Fitting a minibinder to a DUF5519 family protein

A tryptophan sits in a loop of our target, a DUF5519 family protein from Alphaproteobacteria, with a proline and a phenylalanine beside it. The same site includes histidines on strands and a loop carrying leucine and asparagine. We follow a 93-residue helical minibinder as its side chains are swapped against this surface. Every structure and binding effect described here is computed rather than measured.

The target sequence: MMTDQARSTLPREAKGPFAPPPILGGPAQVVADAIAAWPEVKATTHWHLNDQTRVDGIDFYVGPDELGHIHLDGTIHLATTLELGAEMAAEGLGKPFPWARGWTMASVNRLGPDVAVSLFRRNYDRLRPAAH

The starting binder, our first working design: MLSEEDYEELKKILEKMQEETGDLDPDALPFPDLMEEVYDFVKKVKKENPDGKEDLIKAFEKIVGVYGLFGKQKGEKYKKLFEEIWDFIEDEQ

This is the structural model for those sequences.
Amino acid sequence: MMTDQARSTLPREAKGPFAPPPILGGPAQVVADAIAAWPEVKATTHWHLNDQTRVDGIDFYVGPDELGHIHLDGTIHLATTLELGAEMAAEGLGKPFPWARGWTMASVNRLGPDVAVSLFRRNYDRLRPAAH
Amino acid sequence: MLSEEDYEELKKILEKMQEETGDLDPDALPFPDLMEEVYDFVKKVKKENPDGKEDLIKAFEKIVGVYGLFGKQKGEKYKKLFEEIWDFIEDEQ
């Protein structure tokens, strides 16, 4: 794994307990339901880092690797690579997050649920073990 | 002025920023997880008060000064970071 990919340097334990994800409602719920059904995906509460009693959305993991998360307001942060994030940006689908290398920002409300699911799918496909 | 709740949240964020970056590198940024938290906090504050940039920065300066956070160089860089994040958020729409 290259060091250029977006990756939290905090272990999950430092980001709050595993807990059933909240209900988001609306288009974001459609996206969350789709992602949660993918093999090896675990969905859990995304907590405020500075107050881990306050819910802020849903985290998605593929095994040990963070896929990304959806906030209560439909904002998406994807743990991409620089290359994948740049592709999404060139397509007008997301933007690089300037203050965290490799992370890509997007919005369920701007994209709609089908396109948002496809962005998560592209990153999911990257994180799956490759057969060689 | 920031609400009491937002002021306390900002204080916690700045304390975590000091903890993560320490005194080792005045140019160091917090790790991605905390930078996202910083971004989300500023976004919330701006949504609550779109004209409140100066209030946020005054709160930043007060907390840094009162609690002795960061050195002068890092304090100025993080202040500019918060200003940059505030200005960036309009590009999210």

The first candidate puts methionine in place of Ile85, on binder helix 4, and predicted affinity improves. Both side chains rest against the target's Trp99, so flexible methionine may simply fit the ring better. The binder's backbone also gains hydrogen bonds to target Arg7. Met85 joins the working design.

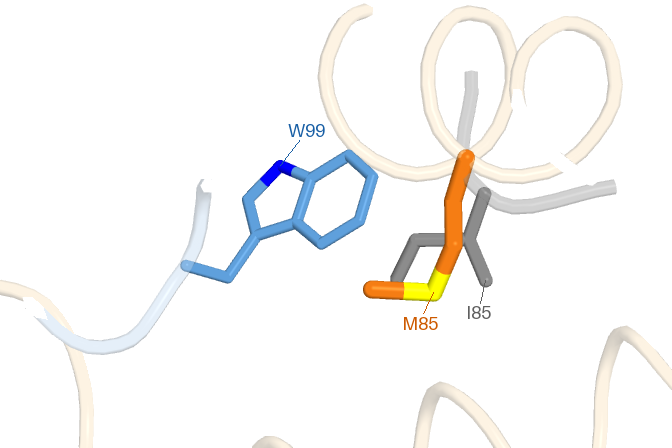
Methionine (orange) in place of Ile85 (gray), beside target Trp99 (blue). Only one of the repeated predictions is pictured each time, with dashes for its possible hydrogen bonds; some don't hold up in repeat predictions, and the text doesn't count them.

Next come serine in place of Phe31, alanine in place of Tyr39 and isoleucine in place of Met85, with a large loss in predicted affinity. In a binder loop, Ser31 lets go of target Thr9. On helix 2, Ala39 still reaches target Phe97 but misses Trp99 and Met105. Lost packing is a plausible cause, though no single swap can be blamed.

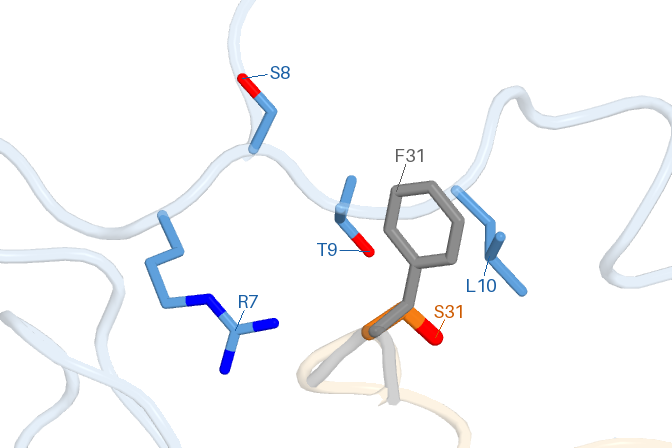
Serine in place of Phe31, near target Thr9 and Leu10.

Glutamine in place of Phe88 badly hurts modelled binding. From helix 4, the phenylalanine spans the target's Lys95, Pro98, Trp99 and Met105, while glutamine meets only Trp99. A polar amide seems a poor cover for this greasy patch.

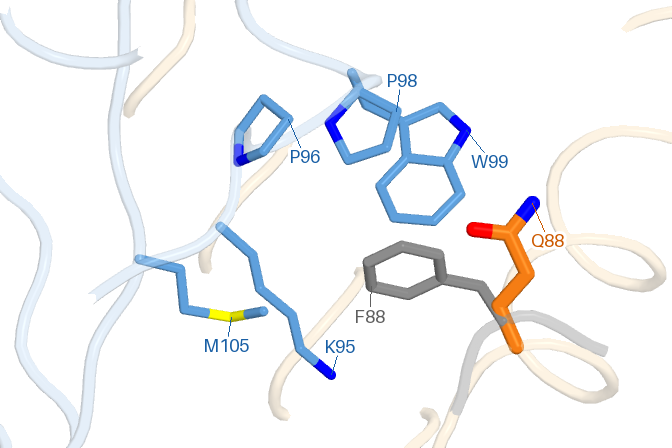
Glutamine in place of Phe88, with target Lys95, Pro98, Trp99 and Met105.

With threonine in place of Glu36, predicted binding is far inferior to the working design's. This helix 2 glutamate hydrogen bonds to the target's His69 and His77. Threonine touches both but bonds to neither, probably because it lacks the carboxylate's reach.

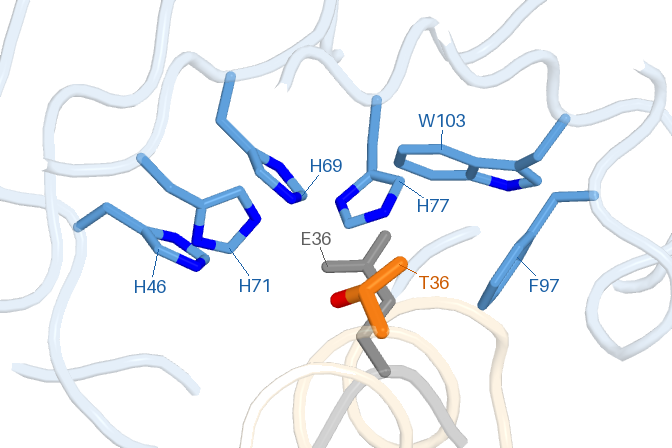
Threonine in place of Glu36, among target His69, His71, His77 and Phe97.

Another candidate combines glutamate in place of Pro32, asparagine in place of Glu36 and isoleucine in place of Tyr39, and is expected to bind much more loosely. In the working design, these helix 2 positions meet the target's Arg7 to Thr9 stretch, histidines and aromatic loop. No reliable bound arrangement emerges for the candidate, so its contacts cannot be read.

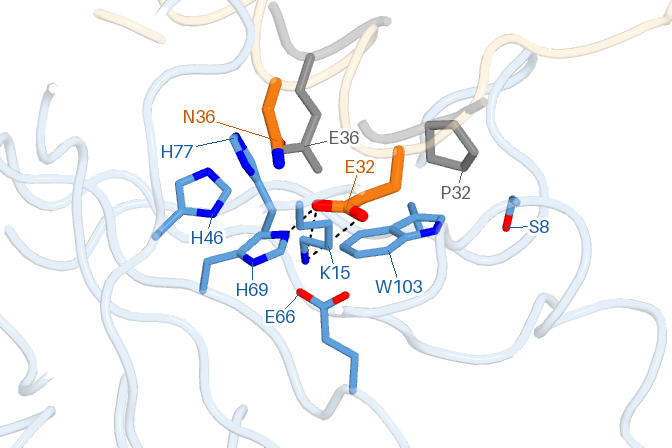
Glutamate in place of Pro32 and asparagine in place of Glu36, with target Ser8, His69, His77 and Trp103.

Glutamine in place of Glu37, also on helix 2, is predicted to impair binding. It removes a negative charge near the target's Asp56, but trades a hydrogen bond to the backbone of target Leu49 for one to His48. Easing that repulsion is apparently not enough by itself.

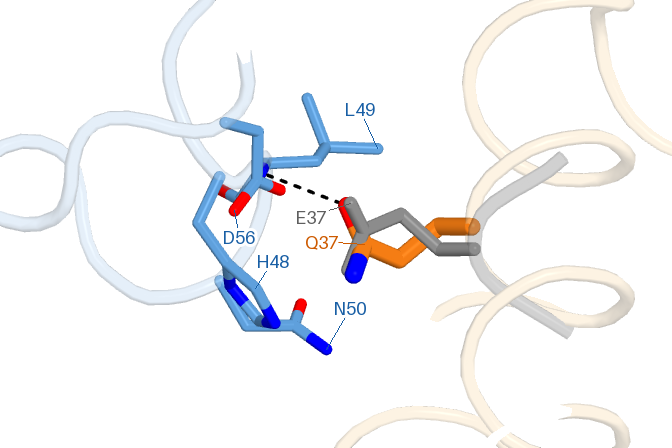
Glutamine in place of Glu37, near target His48, Leu49 and Asp56.

Tyrosine in place of Lys16, aspartate in place of Glu37 and tryptophan in place of Phe88 together weaken computed affinity. Tyr16, on helix 1, adds contact with target Leu49, Asp37 adds hydrogen bonds to target Asn50, and Trp88 reaches target Phe97. Meanwhile, binder Tyr39 slips off target Trp99. These mixed changes do not single out a cause.

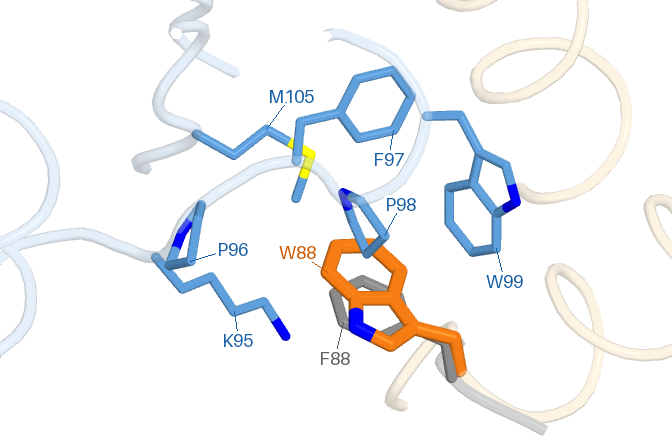
Tryptophan in place of Phe88, with target Phe97, Pro98, Trp99 and Met105.

Leucine in place of Glu20, on helix 1, brings a loss in predicted affinity. The glutamate only grazes target Leu10, and leucine merely brushes Leu10 and Leu49. That explains little, though the binder's backbone also loses its hydrogen bonds to target Arg7.

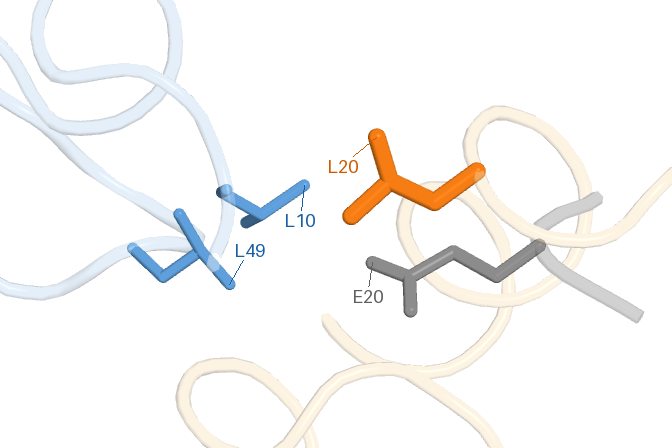
Leucine in place of Glu20, with target Leu10 and Leu49.

Pairing serine in place of Phe31 with glutamate in place of Pro32 hurts modelled binding severely. Glu32 forms hydrogen bonds to the target's Ser8 backbone and Trp103, but the binder's hold on target Arg7 goes, and Ser31 misses target Thr9. Proline's rigid ring may help shape the start of helix 2, although the pair cannot establish that.

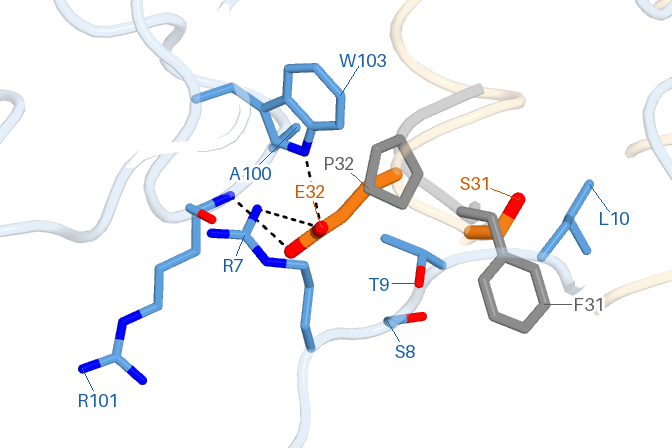
Serine in place of Phe31 and glutamate in place of Pro32, near target Arg7, Ser8, Thr9 and Trp103.

Set against the working design, tryptophan in place of Met35 gives inferior predicted binding. Either side chain leans from helix 2 onto target Trp99. The bulkier ring finds no new partner and may nudge the preceding binder loop, which loses contacts with target Arg7 and Thr9.

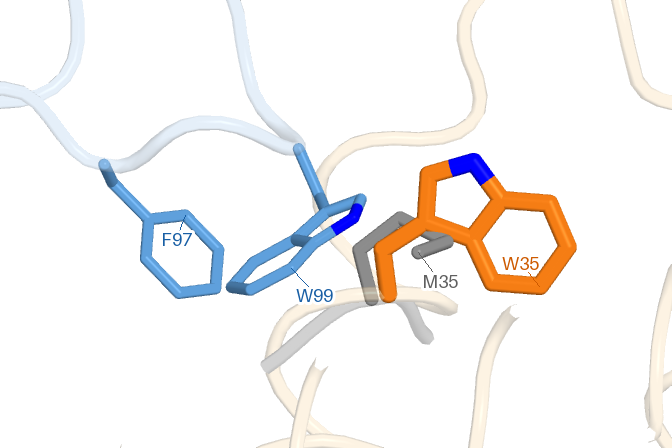
Tryptophan in place of Met35, beside target Phe97 and Trp99.

With asparagine in place of Leu81, the binder is expected to hold on far more loosely. The leucine, on helix 4, lies against target Trp99, whereas the new candidate cannot be placed with any certainty. A polar side chain may disrupt the nonpolar cluster around that ring, or the binder's own packing.

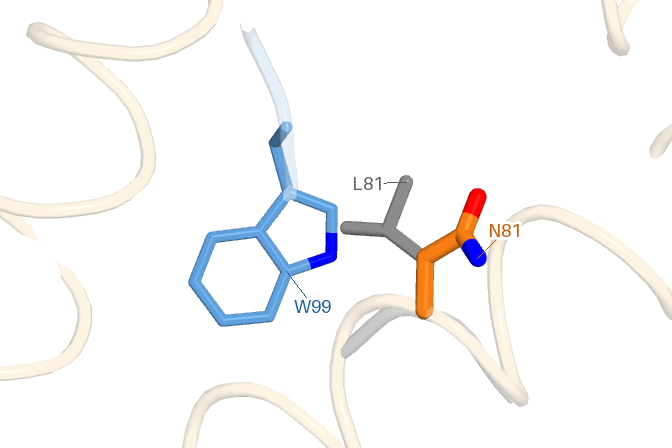
Asparagine in place of Leu81, overlaid on the working design's pose beside target Trp99.

Serine in place of Phe31, histidine in place of Asp40 and isoleucine in place of Leu81 are together predicted to improve binding. On helix 2, Asp40 sits near the like charge of target Asp56. His40 instead hydrogen bonds to target His71 and His77 and nestles against Thr75. Ser31 gives up target Thr9 and Ile81 hardly reaches target Trp99, so histidine is the likeliest contributor, though it is not tested alone. All three swaps enter the working design.

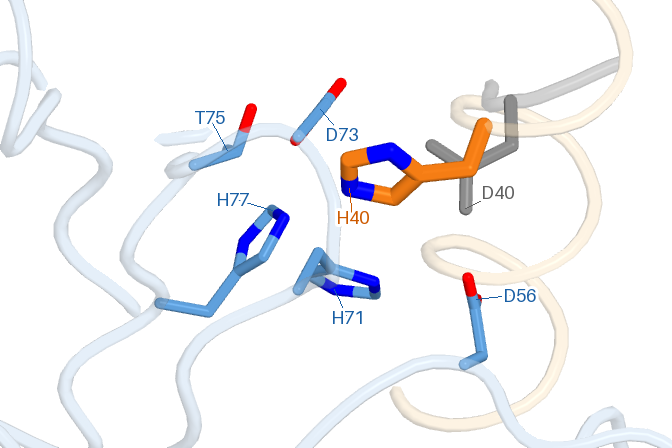
Histidine in place of Asp40, with target Asp56, His71, Thr75 and His77.

Tyrosine in place of Ile13, combined with isoleucine in place of Tyr39, sharply weakens predicted affinity. Position 13, on helix 1, touches target Asn50 either way. Ile39 keeps target Phe97 and Trp99 but loses Met105, as alanine does. Tyrosine's reach may matter at 39, though other swaps accompany each replacement.

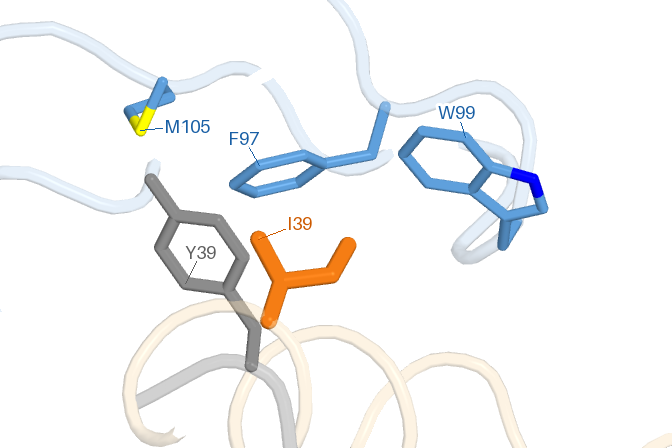
Isoleucine in place of Tyr39, with target Phe97, Trp99 and Met105.

Valine in place of Glu37 yields essentially no change in computed affinity. It keeps contact with target Leu49 while giving up His48 and the hydrogen bonds to Leu49 and Asn50. Shedding the charge near target Asp56 may offset those losses. The working design stays as it is.

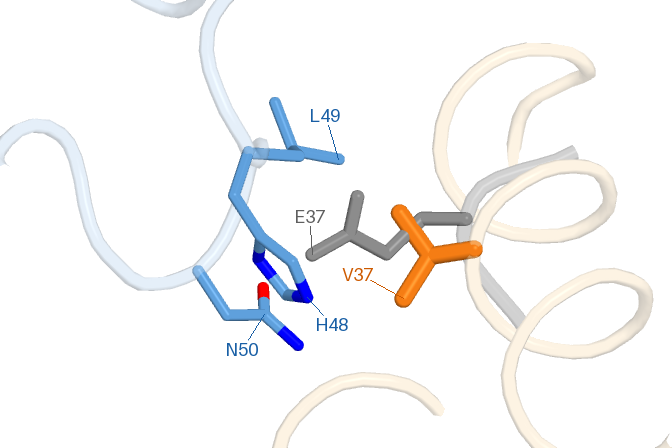
Valine in place of Glu37, near target His48, Leu49 and Asn50.

Aspartate in place of Ile13, together with leucine in place of Glu37, helps predicted binding. Asp13 turns a simple contact with target Asn50 into a hydrogen bond. Leu37 gives up glutamate's hydrogen bonds and charge but, unlike valine, covers both His48 and Leu49 of the target, with a greasier surface than glutamine offers. Either swap could supply the gain, and both are kept.

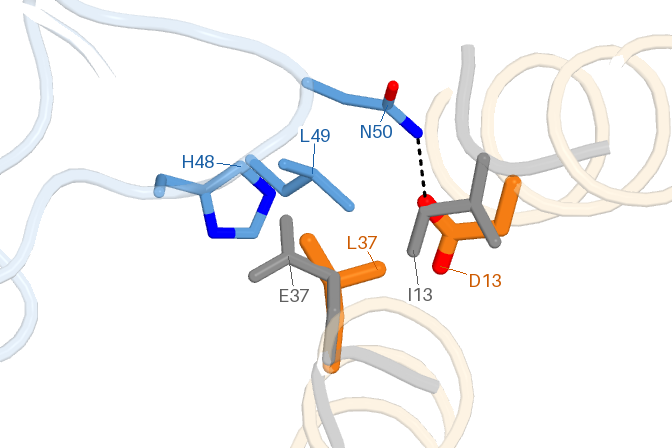
Leucine in place of Glu37 and aspartate in place of Ile13, with target His48, Leu49 and Asn50.

With glutamine in place of Pro32 and isoleucine in place of Met85, modelled binding falls below the working design's. Gln32 keeps target Ala100 and exchanges Thr9 for Trp103. Ile85 still meets target Trp99, but binder Tyr39 and Ile81 lose touch with that ring. This fits the earlier preference for methionine, though losing proline may also count.

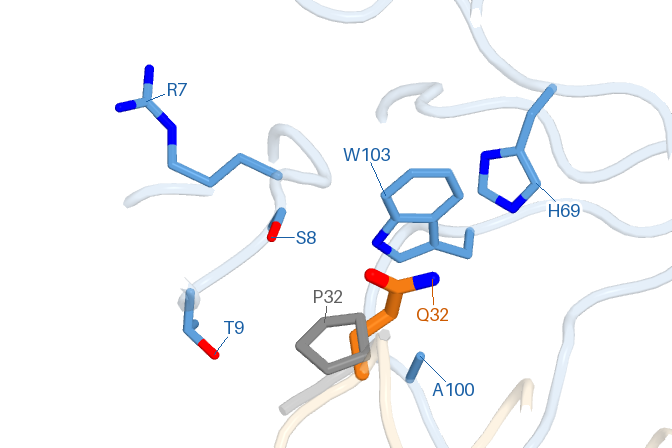
Glutamine in place of Pro32, near target Thr9, Ala100 and Trp103.

The best design overall carries Asp13, Ser31, Leu37, His40, Ile81 and Met85. It is predicted to bind far better than the starting binder, with a confidently modelled interface.

Its sequence: MLSEEDYEELKKDLEKMQEETGDLDPDALPSPDLMELVYHFVKKVKKENPDGKEDLIKAFEKIVGVYGLFGKQKGEKYKKIFEEMWDFIEDEQ

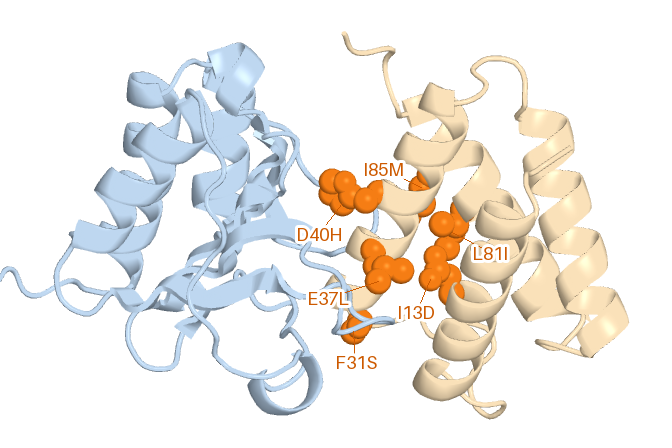
The final complex, with the target in pale blue, the binder in pale orange and side chains that differ from the start as orange spheres.

The predictions favor a binder that surrounds the target's Trp99 with nonpolar side chains from helices 2 and 4: methionines at 35 and 85, an aliphatic residue at 81, and aromatic rings at 39 and 88 that also reach target Met105. Facing the target's histidines, they favor hydrogen bonding partners, namely glutamate at 36 and probably histidine at 40. Leucine at 37 and aspartate at 13 suit the target's His48 to Asn50 loop as a pair, and proline looks worth keeping at 32, although it is only ever replaced alongside other swaps.

The same predictions argue against polar amides at binder positions 81 and 88, a short side chain at 36, tryptophan at 35, leucine at 20 and probably anything smaller than tyrosine at 39. Acidic side chains near the target's Asp56 seem worth replacing, provided the newcomer also fits the surface it faces.